The starting design is an antibody Fv that sits against a bacterial glutaredoxin, across a surface of helices, strands and loops.

Target sequence: MAKVVIYTVDYCPYCNKAKKLLKEKCIEFEDHDITANETEGRKQLGEMLGIEGRVSVPQIIINGKHIGGYTDLKALDESGKLDELFNSPTN

Starting design: VH: EVQLVESGGGLVQPGGSLRLSCAASGFTLSIFIMHWVRQAPGKGLEWVGWIWAAVSQDDYADSVKGRFTISADTSKNTAYLQMNSLRAEDTAVYYCARFGSRTNYWGQGTLVTVSS VL: DIQMTQSPSSLSASVGDRVTITCRASQDVVSYLAWYQQKPGKAPKLLIYSASSLQSGVPSRFSGSGSGTDFTLTISSLQPEDFATYYCQQNLFEPDTFGQGTKVEIK

All structures and binding outcomes here are predictions, with no measured affinities behind them. Antibody residues carry H: or L: for the heavy or light chain, target residues have no prefix, and numbering is sequential along each chain.

In the heavy chain, H:Trp52 rests on Val5, Tyr7, Met48 and Ile61, H:Phe32 lies against Glu47 and Met48, and CDR-H3 hydrogen-bonds to Leu49 and His66. In the light chain, L:Tyr32 holds Ile67, L:Leu92 and L:Phe93 meet the helical surface around Leu85, and L:Asp96 pairs with Lys65. Each design modifies the incumbent, the best design so far, and is compared with it.

## Design 1

L:D28S/L:Y32F/L:D96Y is predicted to be severely damaging. No reliable pose emerges, so we must reason from the old contacts. L:Asp28 lies against Lys81, L:Tyr32 hydrogen-bonds to the Ile67 backbone, and L:Asp96 forms a salt bridge with Lys65. Losing the tyrosine hydroxyl or either negative charge could contribute.

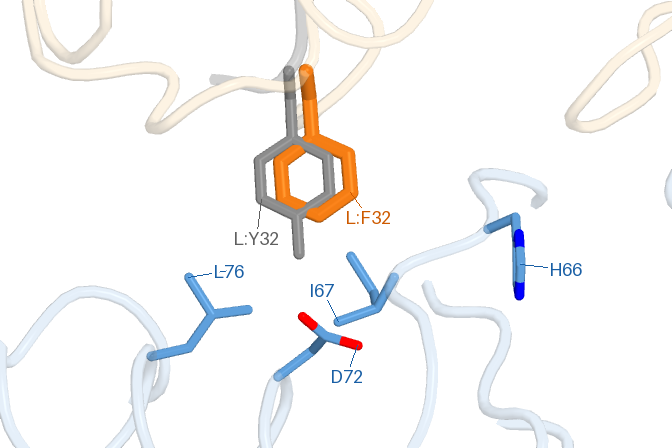
L:Y32F laid onto the earlier pose, with the old side chain gray, the new one orange, and the target's His66, Ile67, Asp72 and Leu76 blue. In every panel, a dashed line is a polar contact in that particular model; some don't hold up in repeat predictions, and the text doesn't count them.

## Design 2

With L:Y32R/L:F93M, the modelled interface deteriorates sharply. The rings that covered Ile67 and the Glu84–Leu85 pair give way to flexible chains, one of them charged. These may fit the surface poorly, though the variant cannot be placed with confidence.

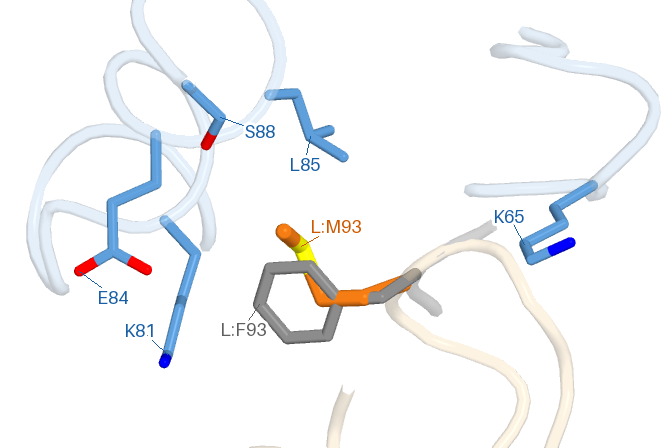
L:F93M near Lys81, Glu84 and Leu85.

## Design 3

H:W50F/L:D28R/L:F93M is expected to hurt badly, and its pose is uncertain. In CDR-H2, a smaller ring replaces the tryptophan covering Asn63 and Gly64. The light chain gains a positive charge where it met Lys81 and again loses the ring against Leu85. Poorer packing and repulsion are both plausible causes.

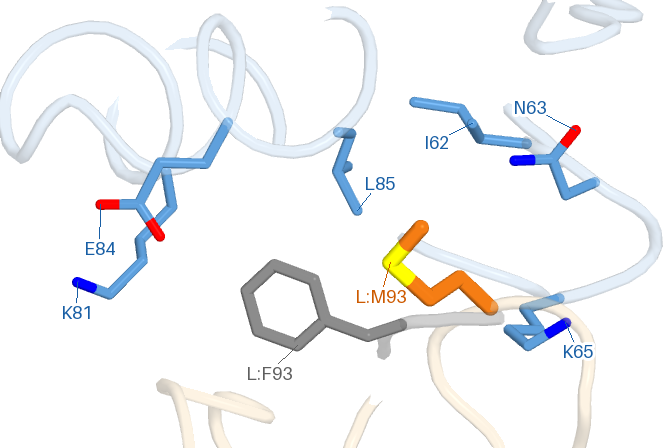
L:F93M overlaid on the earlier pose, with Lys65, Glu84 and Leu85.

## Design 4

H:F32L/H:D59W/H:S101N is predicted to weaken binding greatly. The antibody shifts, and H:Leu32 meets Leu49 and Ile61, whereas phenylalanine met Glu47 and Met48. H:Asn101 gives up serine's backbone bond to Leu49 and bonds to Asp72 and the backbones of His66 and Ile67. Position H:59 makes no lasting contact in either form.

CDR-H1 gains contacts with Met48, but H:Trp50 leaves Asn63 and Gly64, and H:Trp52 leaves Val5. The new hydrogen bonds apparently cannot repay the disturbed packing.

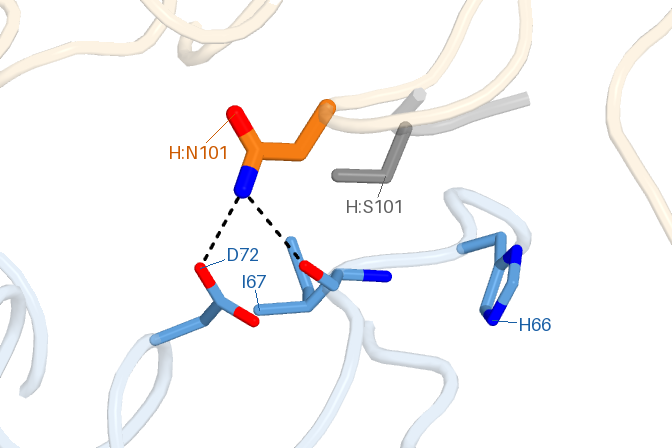
H:S101N beside His66, Ile67 and Asp72, with the old binder laid onto the new pose.

## Design 5

The pair H:F99L/L:Y32H is predicted to be highly damaging and yields no dependable pose. Histidine is shorter than tyrosine and may fail to reach the Ile67 backbone. H:Phe99 has no stable target contact, but it could support the shape of CDR-H3, so either change may matter.

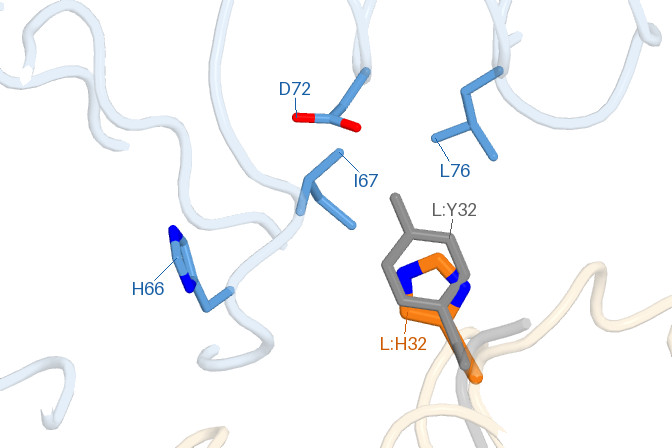
L:Y32H with His66, Ile67, Asp72 and Leu76.

## Design 6

H:S101G/L:F93Y/L:E94D is expected to hurt. H:Gly101 makes a backbone bond with His66 but lacks serine's hold on Leu49. L:Tyr93 trades packing on Glu84 and Leu85 for hydrogen bonds to Lys81 and Glu84, while the shorter L:Asp94 loses Asn63. The whole antibody moves, again taking H:Trp50 off Asn63 and Gly64, so the cost cannot be assigned to one change.

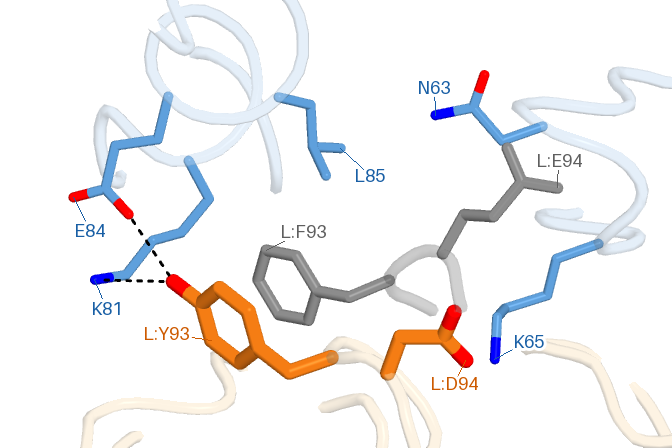
L:F93Y/L:E94D among Asn63, Lys65, Lys81, Glu84 and Leu85.

## Design 7

The modelled interface deteriorates with H:F32V/L:F93L. H:Val32 keeps Met48 but loses Glu47, and L:Leu93 keeps Leu85 but loses Glu84. Other heavy-chain residues pick up Glu47, yet CDR-H3 loses contacts with Leu49, and L:Leu92 leaves Leu85. The smaller side chains seem to cover these helices less well than the rings.

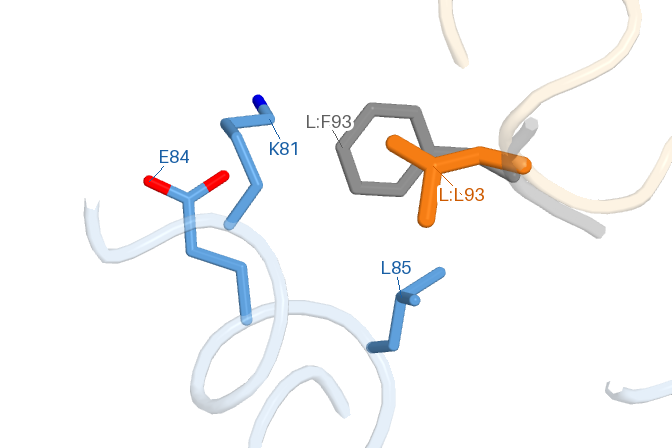
L:F93L beside Lys81, Glu84 and Leu85.

## Design 8

H:D58E/H:D59Y/L:Y32S is predicted to weaken binding substantially, leaving no trustworthy pose. Serine retains a hydroxyl but is probably too short to reproduce tyrosine's bond and packing at Ile67. The CDR-H2 changes could also disturb the backbone bond from H:Asp58 to Lys3.

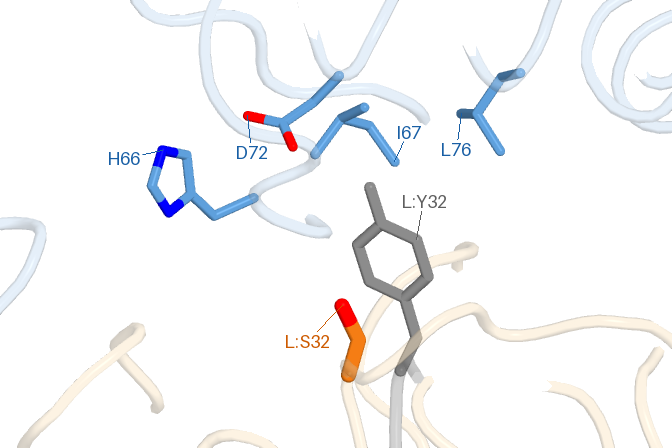
L:Y32S placed on the earlier pose, near His66, Ile67 and Leu76.

## Design 9

H:D58S/H:T103N is predicted to be advantageous. H:Ser58 loses the backbone bond to Lys3, and in CDR-H3, H:Asn103 only grazes Leu49 and Gly50, where threonine rested against Gly50. These contacts do not explain the gain. Both changes are carried forward in the new incumbent.

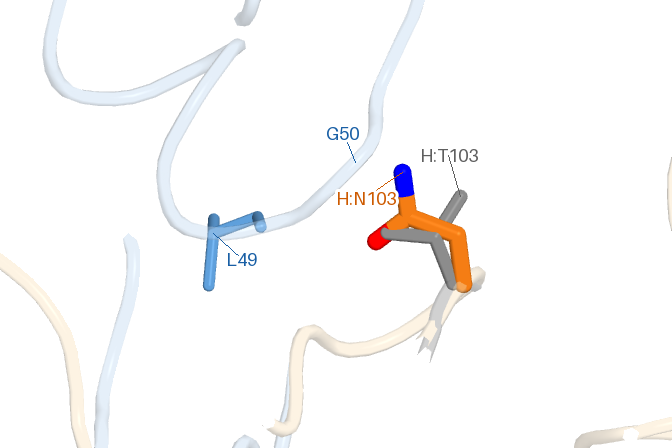
H:T103N next to Leu49 and Gly50.

## Design 10

H:I31R/L:F93Y is predicted to strengthen binding, and this design becomes the incumbent. In CDR-H1, isoleucine scarcely reached Gln44 and Met48, whereas the longer arginine lies against Gln44. L:Tyr93 keeps a ring on Leu85 and adds a hydrogen bond to Glu84, while L:Val30 gains contact with Lys81.

Tyrosine plausibly suits a site where a leucine adjoins a carboxylate. It also appeared in the unfavorable Design 6, however, so the accompanying changes matter.

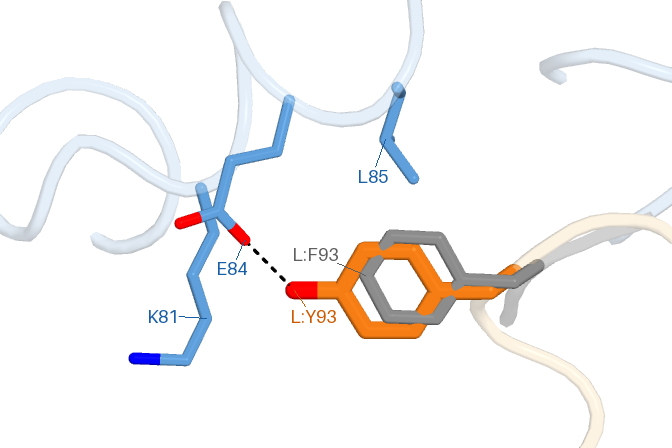
L:F93Y with Lys81, Glu84 and Leu85.

## Design 11

L:D28G/L:Y93L is expected to hurt severely. In the incumbent, L:Asp28 forms a salt bridge with Lys81, which glycine cannot make. Leucine likewise cannot supply tyrosine's hydrogen bond to Glu84. Losing both links to this helix may be why no convincing pose is found.

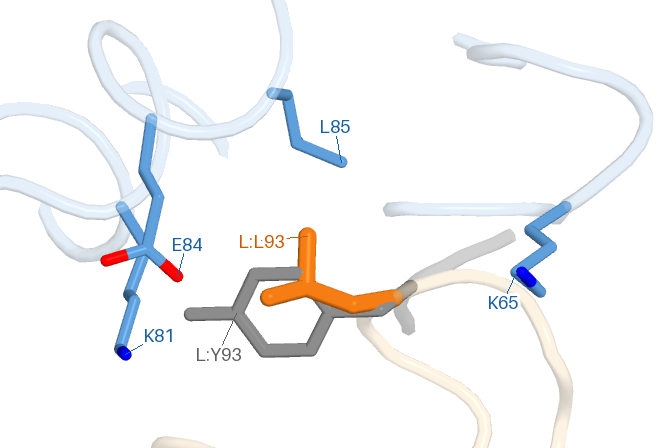
L:Y93L near Lys65, Lys81, Glu84 and Leu85.

## Design 12

Under H:F32L/L:Y93H, the modelled interface deteriorates greatly, and the placement becomes uncertain. Leucine removes the ring over Glu47 and Met48. Histidine can form hydrogen bonds, but being smaller and more polar than tyrosine, it may not serve Glu84 and Leu85 together.

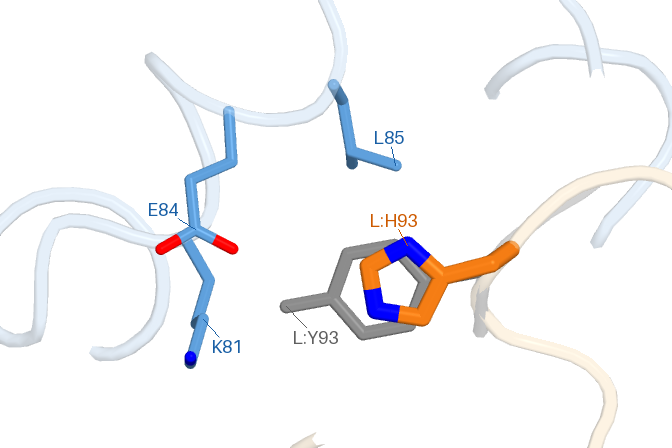
L:Y93H alongside Lys81, Glu84 and Leu85.

## Design 13

L:D28E/L:Y93R is predicted to be very damaging. On paper the charges match, with glutamate for Lys81 and arginine for Glu84, yet no reliable pose results. The longer acid may disturb the salt bridge, or arginine may be a poor substitute for the ring on Leu85.

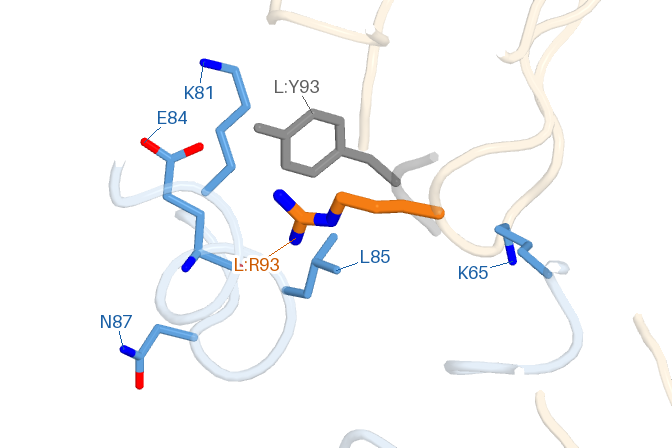
L:Y93R superimposed on the earlier pose, with Lys81, Glu84 and Leu85.

## Design 14

H:G100L/H:R102Q/L:N91L is predicted to be tolerated, with no clear gain, so the incumbent stays. Glycine only brushed Met48 and Leu49, whereas H:Leu100 nestles among Met48, Leu49, Ile61, Lys65 and His66. H:Gln102 keeps the backbone bond to Leu49 but rests on Gly50 instead of Ile51. Position L:91 remains at the fringe of Lys65.

Nearby, H:Asn103 gains bonds to the Glu47 and Met48 backbones, while H:Ser101 loses its backbone bond to Leu49. Gains and losses may roughly cancel.

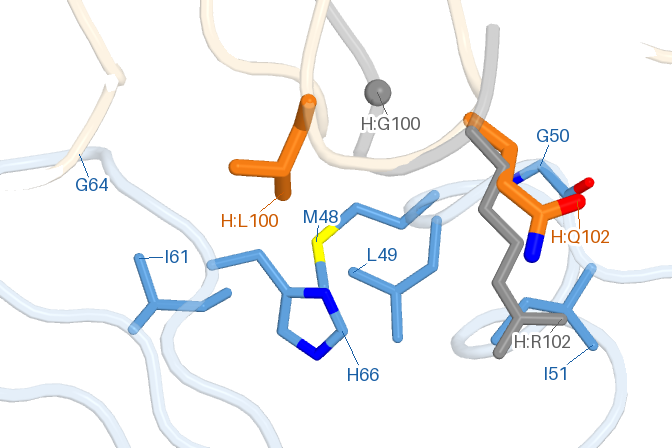
H:G100L/H:R102Q among Met48, Leu49, Gly50, Ile51, Ile61 and His66.

## Design 15

With H:G100L/L:N91L/L:E94T, the modelled interface improves, and all three changes enter the incumbent. H:Leu100 fills the same largely hydrophobic patch, with the same bond exchange at H:Ser101 and H:Asn103. L:Leu91 still hardly reaches Lys65. L:Thr94 hydrogen-bonds to Lys65, replacing the salt bridge that glutamate made in the previous incumbent.

Unlike Design 14, this design retains H:Arg102, which now covers both Gly50 and Ile51. The difference between the two points to that arginine, the new threonine, or both.

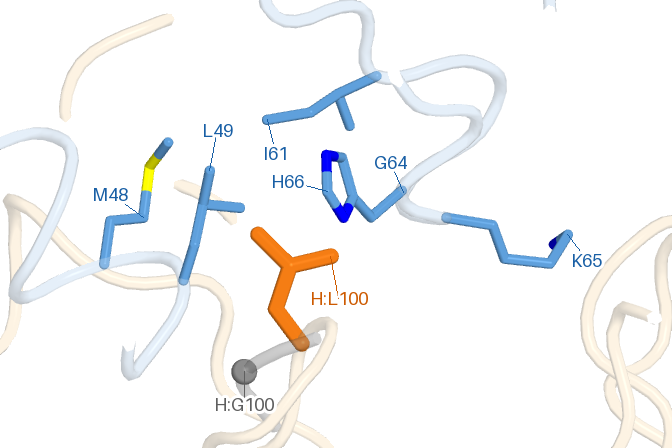
H:G100L with Met48, Leu49, Ile61, Lys65 and His66.

## Design 16

H:F32G/L:L92M is predicted to weaken binding drastically, and the antibody has no well-defined placement. Glycine removes the side chain that covered Glu47 and Met48 and may loosen CDR-H1. Methionine remains hydrophobic but could fit Leu76 and Leu85 differently from leucine. The missing ring seems the likelier cause, though neither change is tested alone.

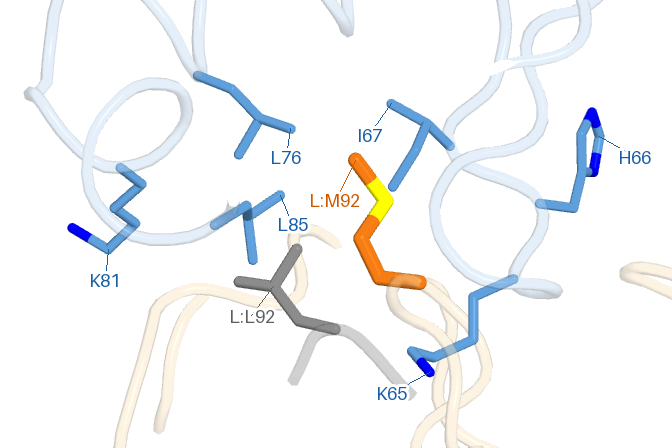
L:L92M laid onto the earlier pose, near Ile67, Leu76 and Leu85.

## What the target asks of a binder

The best design overall is Design 15, which has a confidently modelled interface and is predicted to bind far better than the start. It carries H:I31R/H:D58S/H:G100L/H:T103N and L:N91L/L:F93Y/L:E94T.

Final design: VH: EVQLVESGGGLVQPGGSLRLSCAASGFTLSRFIMHWVRQAPGKGLEWVGWIWAAVSQSDYADSVKGRFTISADTSKNTAYLQMNSLRAEDTAVYYCARFLSRNNYWGQGTLVTVSS VL: DIQMTQSPSSLSASVGDRVTITCRASQDVVSYLAWYQQKPGKAPKLLIYSASSLQSGVPSRFSGSGSGTDFTLTISSLQPEDFATYYCQQLLYTPDTFGQGTKVEIK

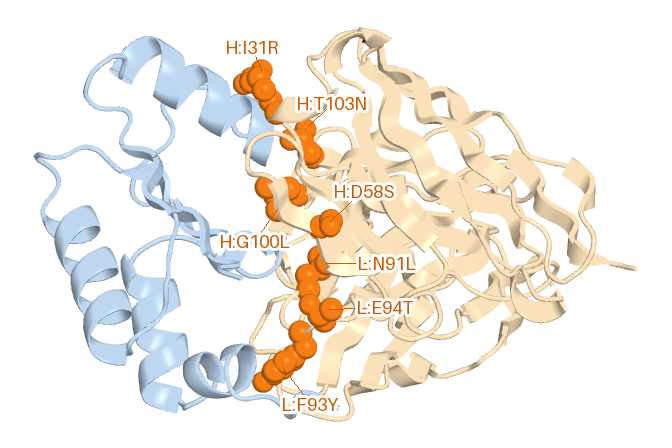
The final complex, with the target pale blue, the binder pale orange, and side chains that differ from the start as orange spheres.

Because changes always come in groups, preferences at single positions are inferences. On the heavy chain, the predictions favor bulky hydrophobic side chains around Met48 and Ile61, supplied by H:Phe32, H:Leu100 and the unvaried H:Trp52, with H:Trp50 covering Asn63 and Gly64. Polar residues border this core. H:Arg31 reaches Gln44 and forms a salt bridge with Glu47 in the final model, H:Ser101 bonds to His66, and H:Arg102 and H:Asn103 engage the target backbone from Glu47 to Leu49.

On the light chain, they favor tyrosine at L:32 and L:93, where one side chain can both pack and hydrogen-bond, and leucine at L:92 against Leu76 and Leu85. The target's lysines are met by short polar partners: L:Asp28 for Lys81, and L:Asp96 and L:Thr94 for Lys65.

The predictions argue against shrinking the contacting rings, exchanging them for flexible chains, or gaining hydrogen bonds at the price of displacing H:Trp50. Every design that replaces H:Phe32, L:Tyr32 or L:Asp28 fares worse, even when the substitution is conservative. The favored course is to keep these residues and build contacts around them without moving the pose.